Q: The target is a helix-turn-helix type 11 domain-containing protein from Actinomycetes.

Target sequence: MNSPAGQASAASRDPYLTLRRVERQQHLIERLHTSSNRLTLGRLANELGVTERTVARDVERLRHSGVPITVVPGRGGGVSIECATPPGHVELDLPEITALIASLVALGPSTSESAASAMRKLITALRPG

Starting binder: SEDEEFEREMMELAAKYAEIIKEKLKEARRKAKGGSDSDSFSVSEHLRFFLENPEVYEEFYREFRKEFLEILRRFRERRQ

Co-folded model of the target and the binder:
């Protein structure tokens, strides 16, 4: 209850702090998705620049929301995500592809590996050949 | 190859406008009293900036779309 700042609950409700947590959790999903092996909380914490407690909390929230994350306790354990390829494809026309690429550019080049990959795929889809 | 050149030009266009937007974010941060000196911006900071300055987004989108379509037109005409 007693915080040195005395206003921690008001700062905690800042919508931009909530968005930054979501961005971190997206990066966590991306890292697990690209790994062929389980990753320890320590390694994830180091790579994300946060504490192990923060990663553990993120993992718990993601699992609760239905993300298929597996946690194996103990030595040799770690965190992994079930890699399921979504079925189907989407058809996008030129105005839709243009709008998506522009939106990705507007949000910045370092938003995520998934965003950068999506932009390259969209550009490739427009190749004249 | 033409495909590699096309992709290179499109990636260069994207990088050009990403840098233009970064500079506008830097200017806005500098004008804000007590703003951070960091050169990096999160997705949430981009969203906030454009929500507060929708005319900047409109100008960006119009100019980006114009250049994007010109590159696309030029390369598609070269195939004919």

All structures and outcomes here are computed predictions, not measurements.

What does M11Y do to the starting binder?

A: It is predicted to bind more tightly and becomes the baseline, the design on which further substitutions are made. In the binder's first helix, methionine touches target M119, R120 and I123, while tyrosine keeps only I123. Contacts elsewhere both form and break, leaving no clear explanation.

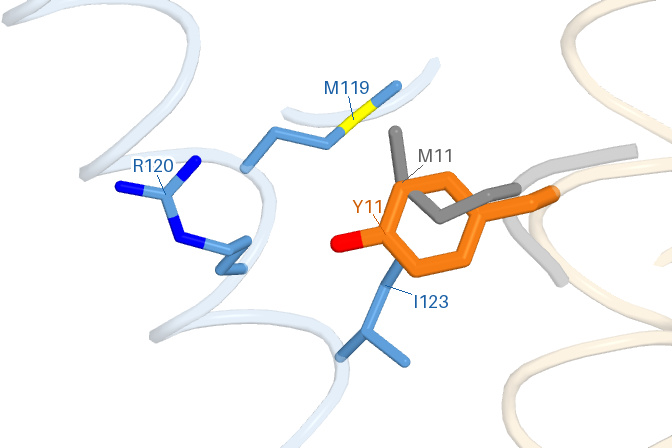
M11Y near target M119, R120 and I123, with the old side chain gray, the new one orange and target residues blue. Only one of the repeated predictions is pictured each time, with dashes for its possible hydrogen bonds; the text goes by what most predictions agree on, which may be fewer bonds.

Q: What about D3N/A18R, in the same helix?

A: Predicted binding tightens, and both are kept. N3, like the aspartate, touches target R127 and hydrogen-bonds to the G129 backbone. Where alanine only grazes target V105, R18 hydrogen-bonds to the backbone of L104, V105 and G108 and lies against P109. Arginine plausibly suits the exposed carbonyls where this target helix ends, though the pair does not isolate its effect.

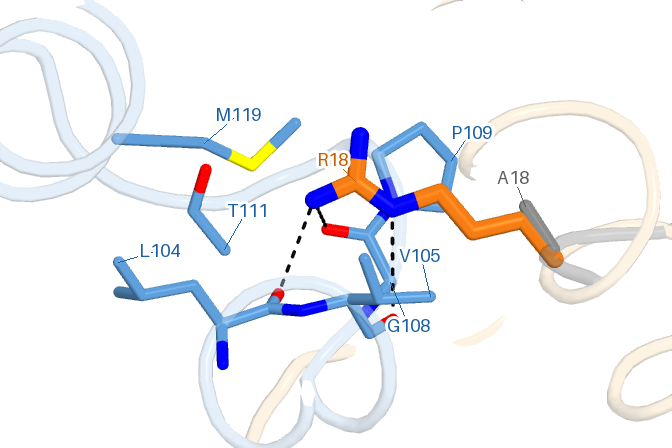
A18R beside target L104, V105, G108 and P109, with the old binder laid onto the new pose.

Q: How does N3H/F68Y fare?

A: It is predicted to bind much more weakly. In the baseline, N3 bonds to target G129, and F68 in the third helix rests against target T98, I101 and L126. A hydroxyl may be unwelcome in that largely nonpolar patch, but the new complex cannot be placed reliably, so the cause is uncertain.

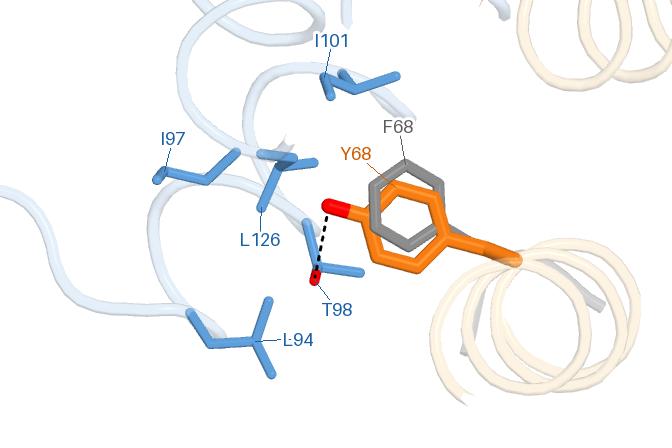
F68Y with target T98, I101 and L126.

Q: And R18H alone?

A: Modelled binding is weaker. Of arginine's hydrogen bonds to the target backbone, histidine keeps that to V105 but loses L104 and G108. It is probably too short to span the helix end.

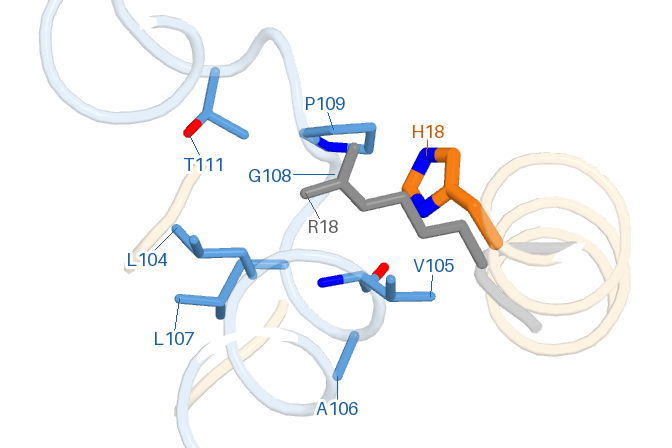
R18H with target L104, V105, G108 and P109.

Q: What happens with Y11W/F75V?

A: The design is expected to bind more weakly. W11 adds target R120 to its contacts, and V75 in the third helix meets target P128, which phenylalanine only brushes. Elsewhere, binder Y57 loses a hydrogen bond to target S103, and binder E2 leaves P128. Such losses may outweigh the added packing.

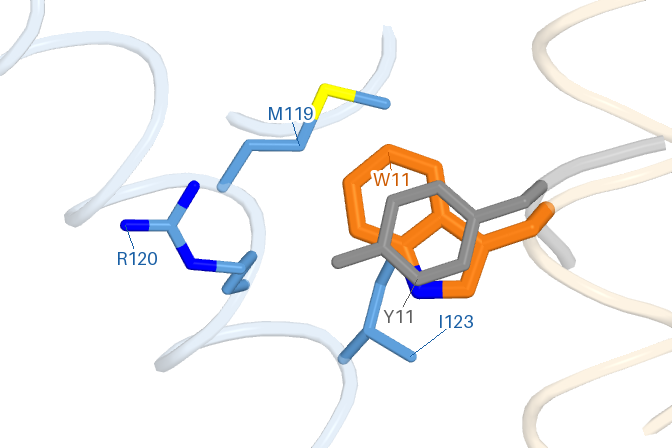
Y11W beside target M119, R120 and I123.

Q: What does F6Y/V43L give?

A: Weaker predicted binding. Y6 gains a hydrogen bond to the target's I123 backbone but gives up phenylalanine's contact with L126, and binder N3 loses its bond to target G129. In the second helix, L43 trades target T111 for E23 and L107. The new bonds may not repay the disturbance near the target's tail.

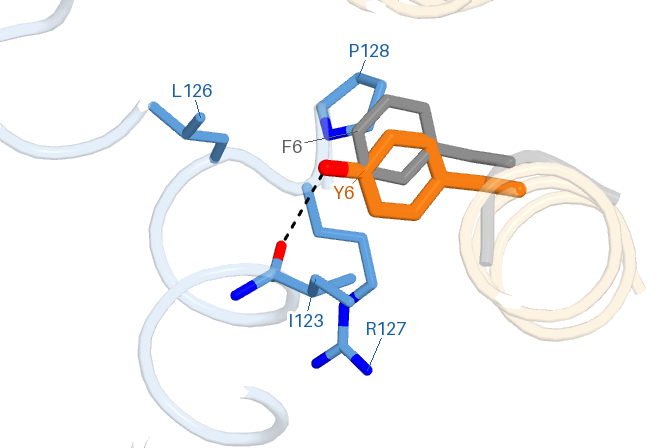
F6Y among target I123, L126, R127 and P128.

Q: And R18A/H46R?

A: This pair is predicted to bind more weakly. Alanine removes all of R18's hydrogen bonds to the target. In the second helix, R46 bonds to the backbone of target A106 instead of L107 and loses histidine's contact with G108. Both alter the hold on the same helix end, so either could contribute.

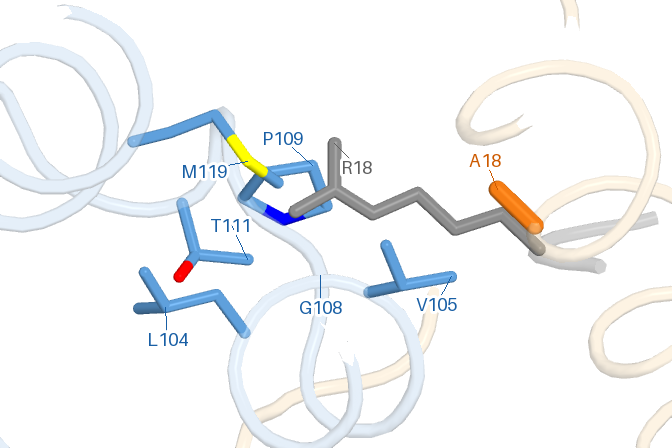
R18A with target L104, V105, G108 and P109.

Q: How does I21Y/R48V compare?

A: Computed binding is much weaker. Binder position 21 still touches target A106, and position 48 still touches target Y16. However, R18 loses its bonds to target L104 and V105, and Y11 leaves target M119. The bulkier tyrosine, a turn from R18, might displace it.

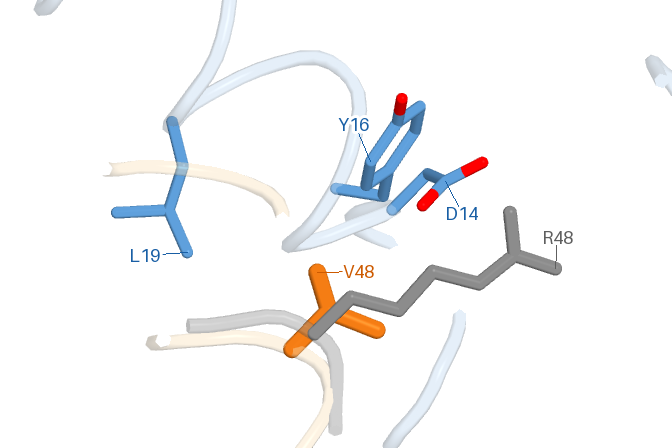
R48V near target D14, Y16 and L19.

Q: What about A14G/F60I?

A: It is predicted to bind far more weakly. In the third helix, F60 covers target A102, V105 and A106, whereas isoleucine makes no lasting contact. Small alanines leave a shallow surface that a broad ring probably fills better. G14 loses alanine's light touch on target M119 and may also loosen the binder's first helix.

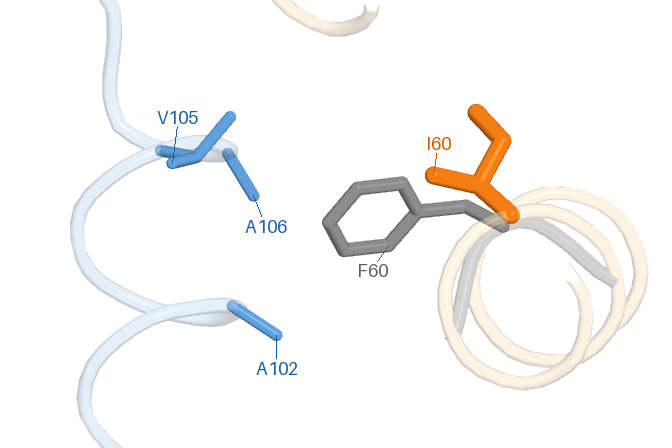
F60I facing target A102, V105 and A106.

Q: What does R48K do?

A: Predicted binding is about the same, so the baseline keeps arginine. Both long, positively charged side chains lie against target Y16.

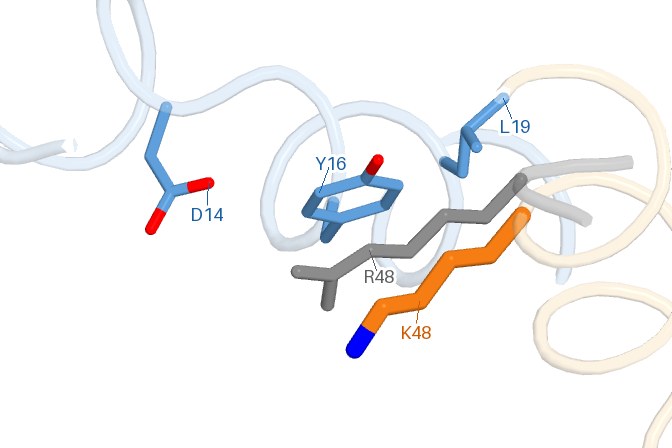
R48K near target D14, Y16 and L19.

Q: And E7D/R18P?

A: The prediction is weaker binding. D7 preserves the salt bridge to target R127, though it loses the accompanying packing. P18 touches target V105 but makes none of arginine's hydrogen bonds, and proline may also distort the first helix.

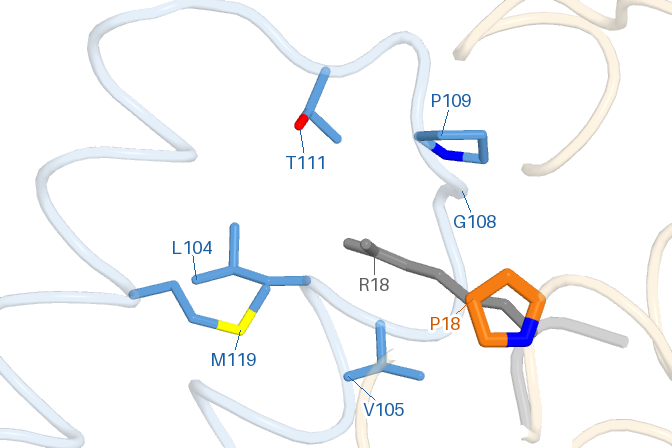
R18P with target L104, V105, G108 and P109.

Q: How about K33R?

A: Modelled binding is essentially unchanged, and the substitution is not kept. Neither side chain at this first-helix position has a persistent target partner.

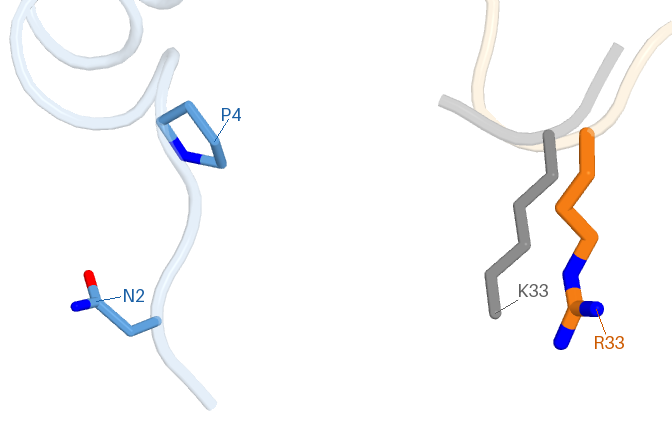
K33R with target N2 and P4.

Q: What comes of L51E/L72V?

A: It is predicted to bind more tightly and becomes the baseline. E51 in the second helix loses leucine's faint contact with target L19. V72 in the third only skims target L94 and L126, where leucine sits firmly. Binder R79 gains a hydrogen bond to the target's P128 backbone, which may help, but the substituted residues' own contacts do not explain the gain.

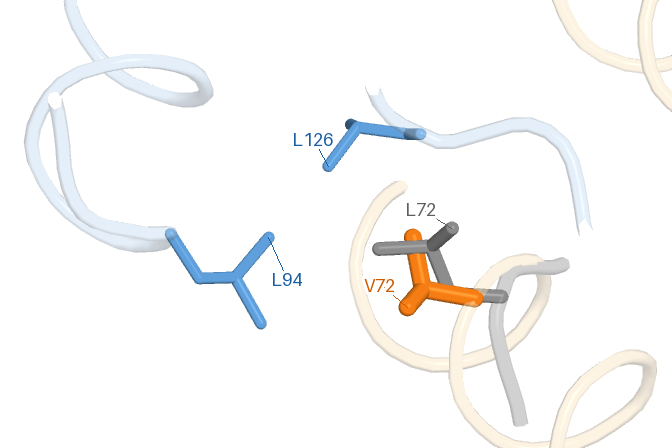
L72V beside target L94 and L126.

Q: And E2I/N3F, at the start of the first helix?

A: Expected binding weakens. I2 still touches target P128 and F3 still touches target R127, but phenylalanine's side chain cannot reproduce asparagine's hydrogen bond to G129. Binder E7's salt bridge and R79's hydrogen bond also disappear, suggesting that the target's tail favors polar partners here.

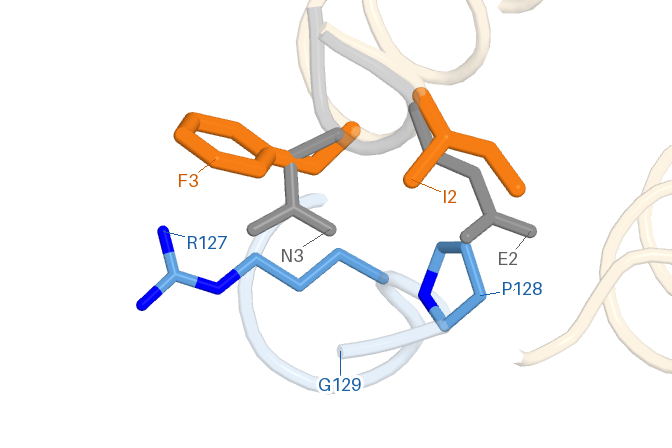
E2I/N3F with target R127, P128 and G129.

Q: What is the result of Y11L/R18A?

A: The design is predicted to bind much more weakly. L11 keeps target I123 but loses M119, while A18 cannot reach the backbone groups that arginine engages. This fits the other replacements of R18, although leucine may share the cost.

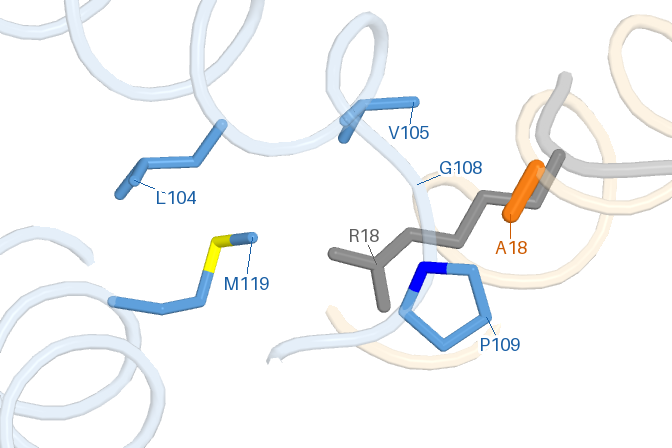
R18A beside target L104, V105, G108 and P109.

Q: How does E7D/A14V turn out?

A: Tighter binding is predicted, and both join the baseline. D7 keeps the salt bridge to target R127 with less packing. V14 settles against target V105 and M119, which alanine hardly reaches. Filling that space may outweigh losses elsewhere, including R18's bond to V105, but neither substitution appears alone.

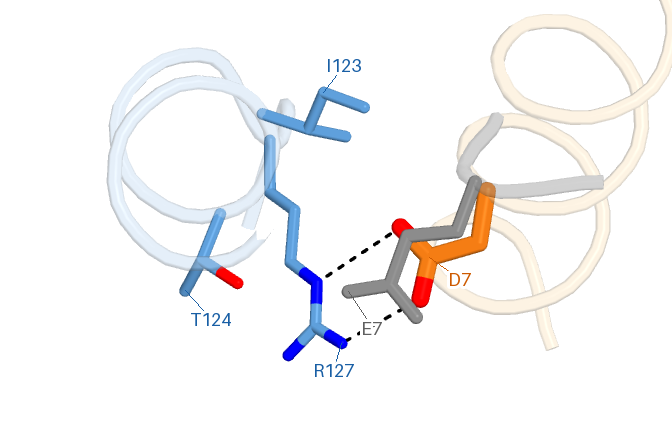
E7D near target I123, T124 and R127.

Q: What about R18A/Y61W?

A: It is computed to bind more weakly. W61 in the third helix adds target T98 to tyrosine's contacts with A99 and A102. That extra surface apparently cannot replace R18's bonds to target L104 and G108.

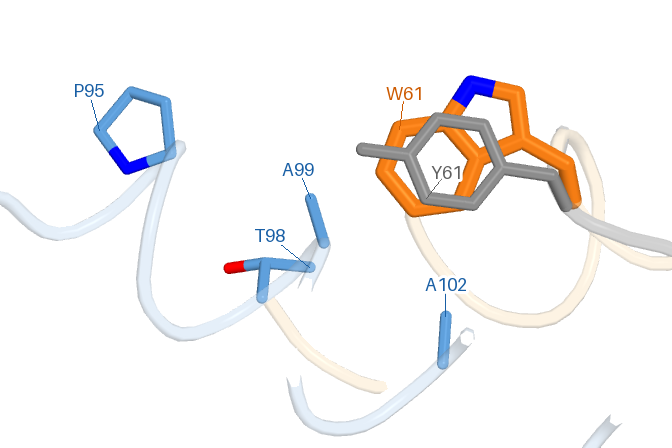
Y61W facing target T98, A99 and A102.

Q: And F6L/Y57Q?

A: Predicted binding is far weaker. F6 spans target L126, R127 and P128, while leucine reaches only L126. In the third helix, Q57 loses tyrosine's contact with target A106. Removing aromatic rings from separate patches may compound the damage.

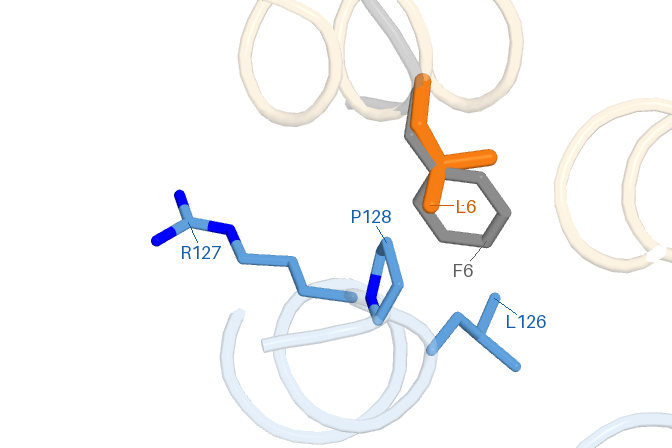
F6L with target L126, R127 and P128, the old binder laid onto the new pose.

Q: What does F6I/F41H do?

A: It is predicted to bind more weakly. I6 retains target L126 and R127 but loses P128. Binder loop position 41 only grazes target S110 with either side chain. Binder N3 and H46 also lose their hydrogen bonds to the target backbone, so F6's ring may help seat the wider interface.

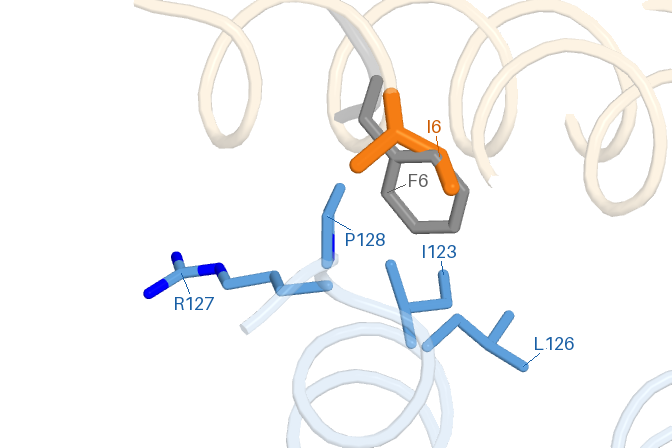
F6I among target I123, L126, R127 and P128.

Q: Which design is best overall?

A: The one carrying D3N/E7D/M11Y/A14V/A18R/L51E/L72V. It is predicted to bind much more tightly than the starting binder, with a confidently modelled interface.

Its sequence: SENEEFDREMYELVAKYREIIKEKLKEARRKAKGGSDSDSFSVSEHLRFFEENPEVYEEFYREFRKEFLEIVRRFRERRQ

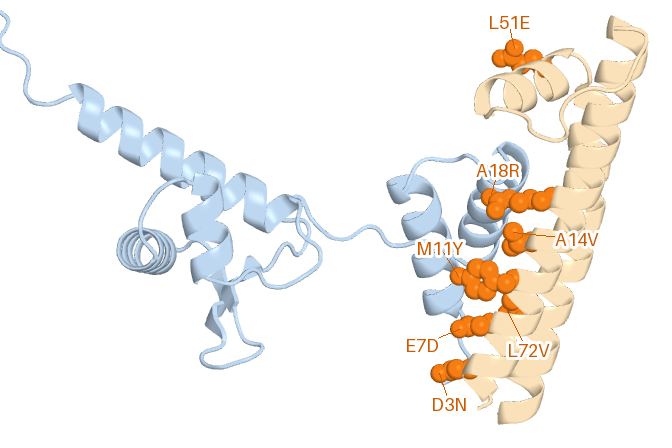
The whole final complex, target pale blue and binder pale orange, with side chains that differ from the start as orange spheres.

Q: What does this target want from a binder?

A: The predictions favor arginine at binder position 18, donating hydrogen bonds to the target backbone at L104 and G108, with binder H46 engaging target L107 alongside. Every design replacing that arginine has weaker predicted binding.

Along the target helix from T98 to A106, they favor the binder's aromatic face of Y57, F60, Y61, F64 and F68, though none is varied alone. Binder Y11 is preferred to methionine beside target I123, and a compact hydrophobic valine fits position 14. At the target's tail, they favor binder F6 across L126 to P128, an acid at position 7 for target R127, and a small polar residue at position 3 for target G129.

Binder positions 33 and 48 tolerate exchanging lysine and arginine. The predictions argue against shortening R18, removing the rings at 6, 57 or 60, or adding bulk or hydroxyls at the expense of existing hydrogen bonds, although most of that evidence comes from paired substitutions.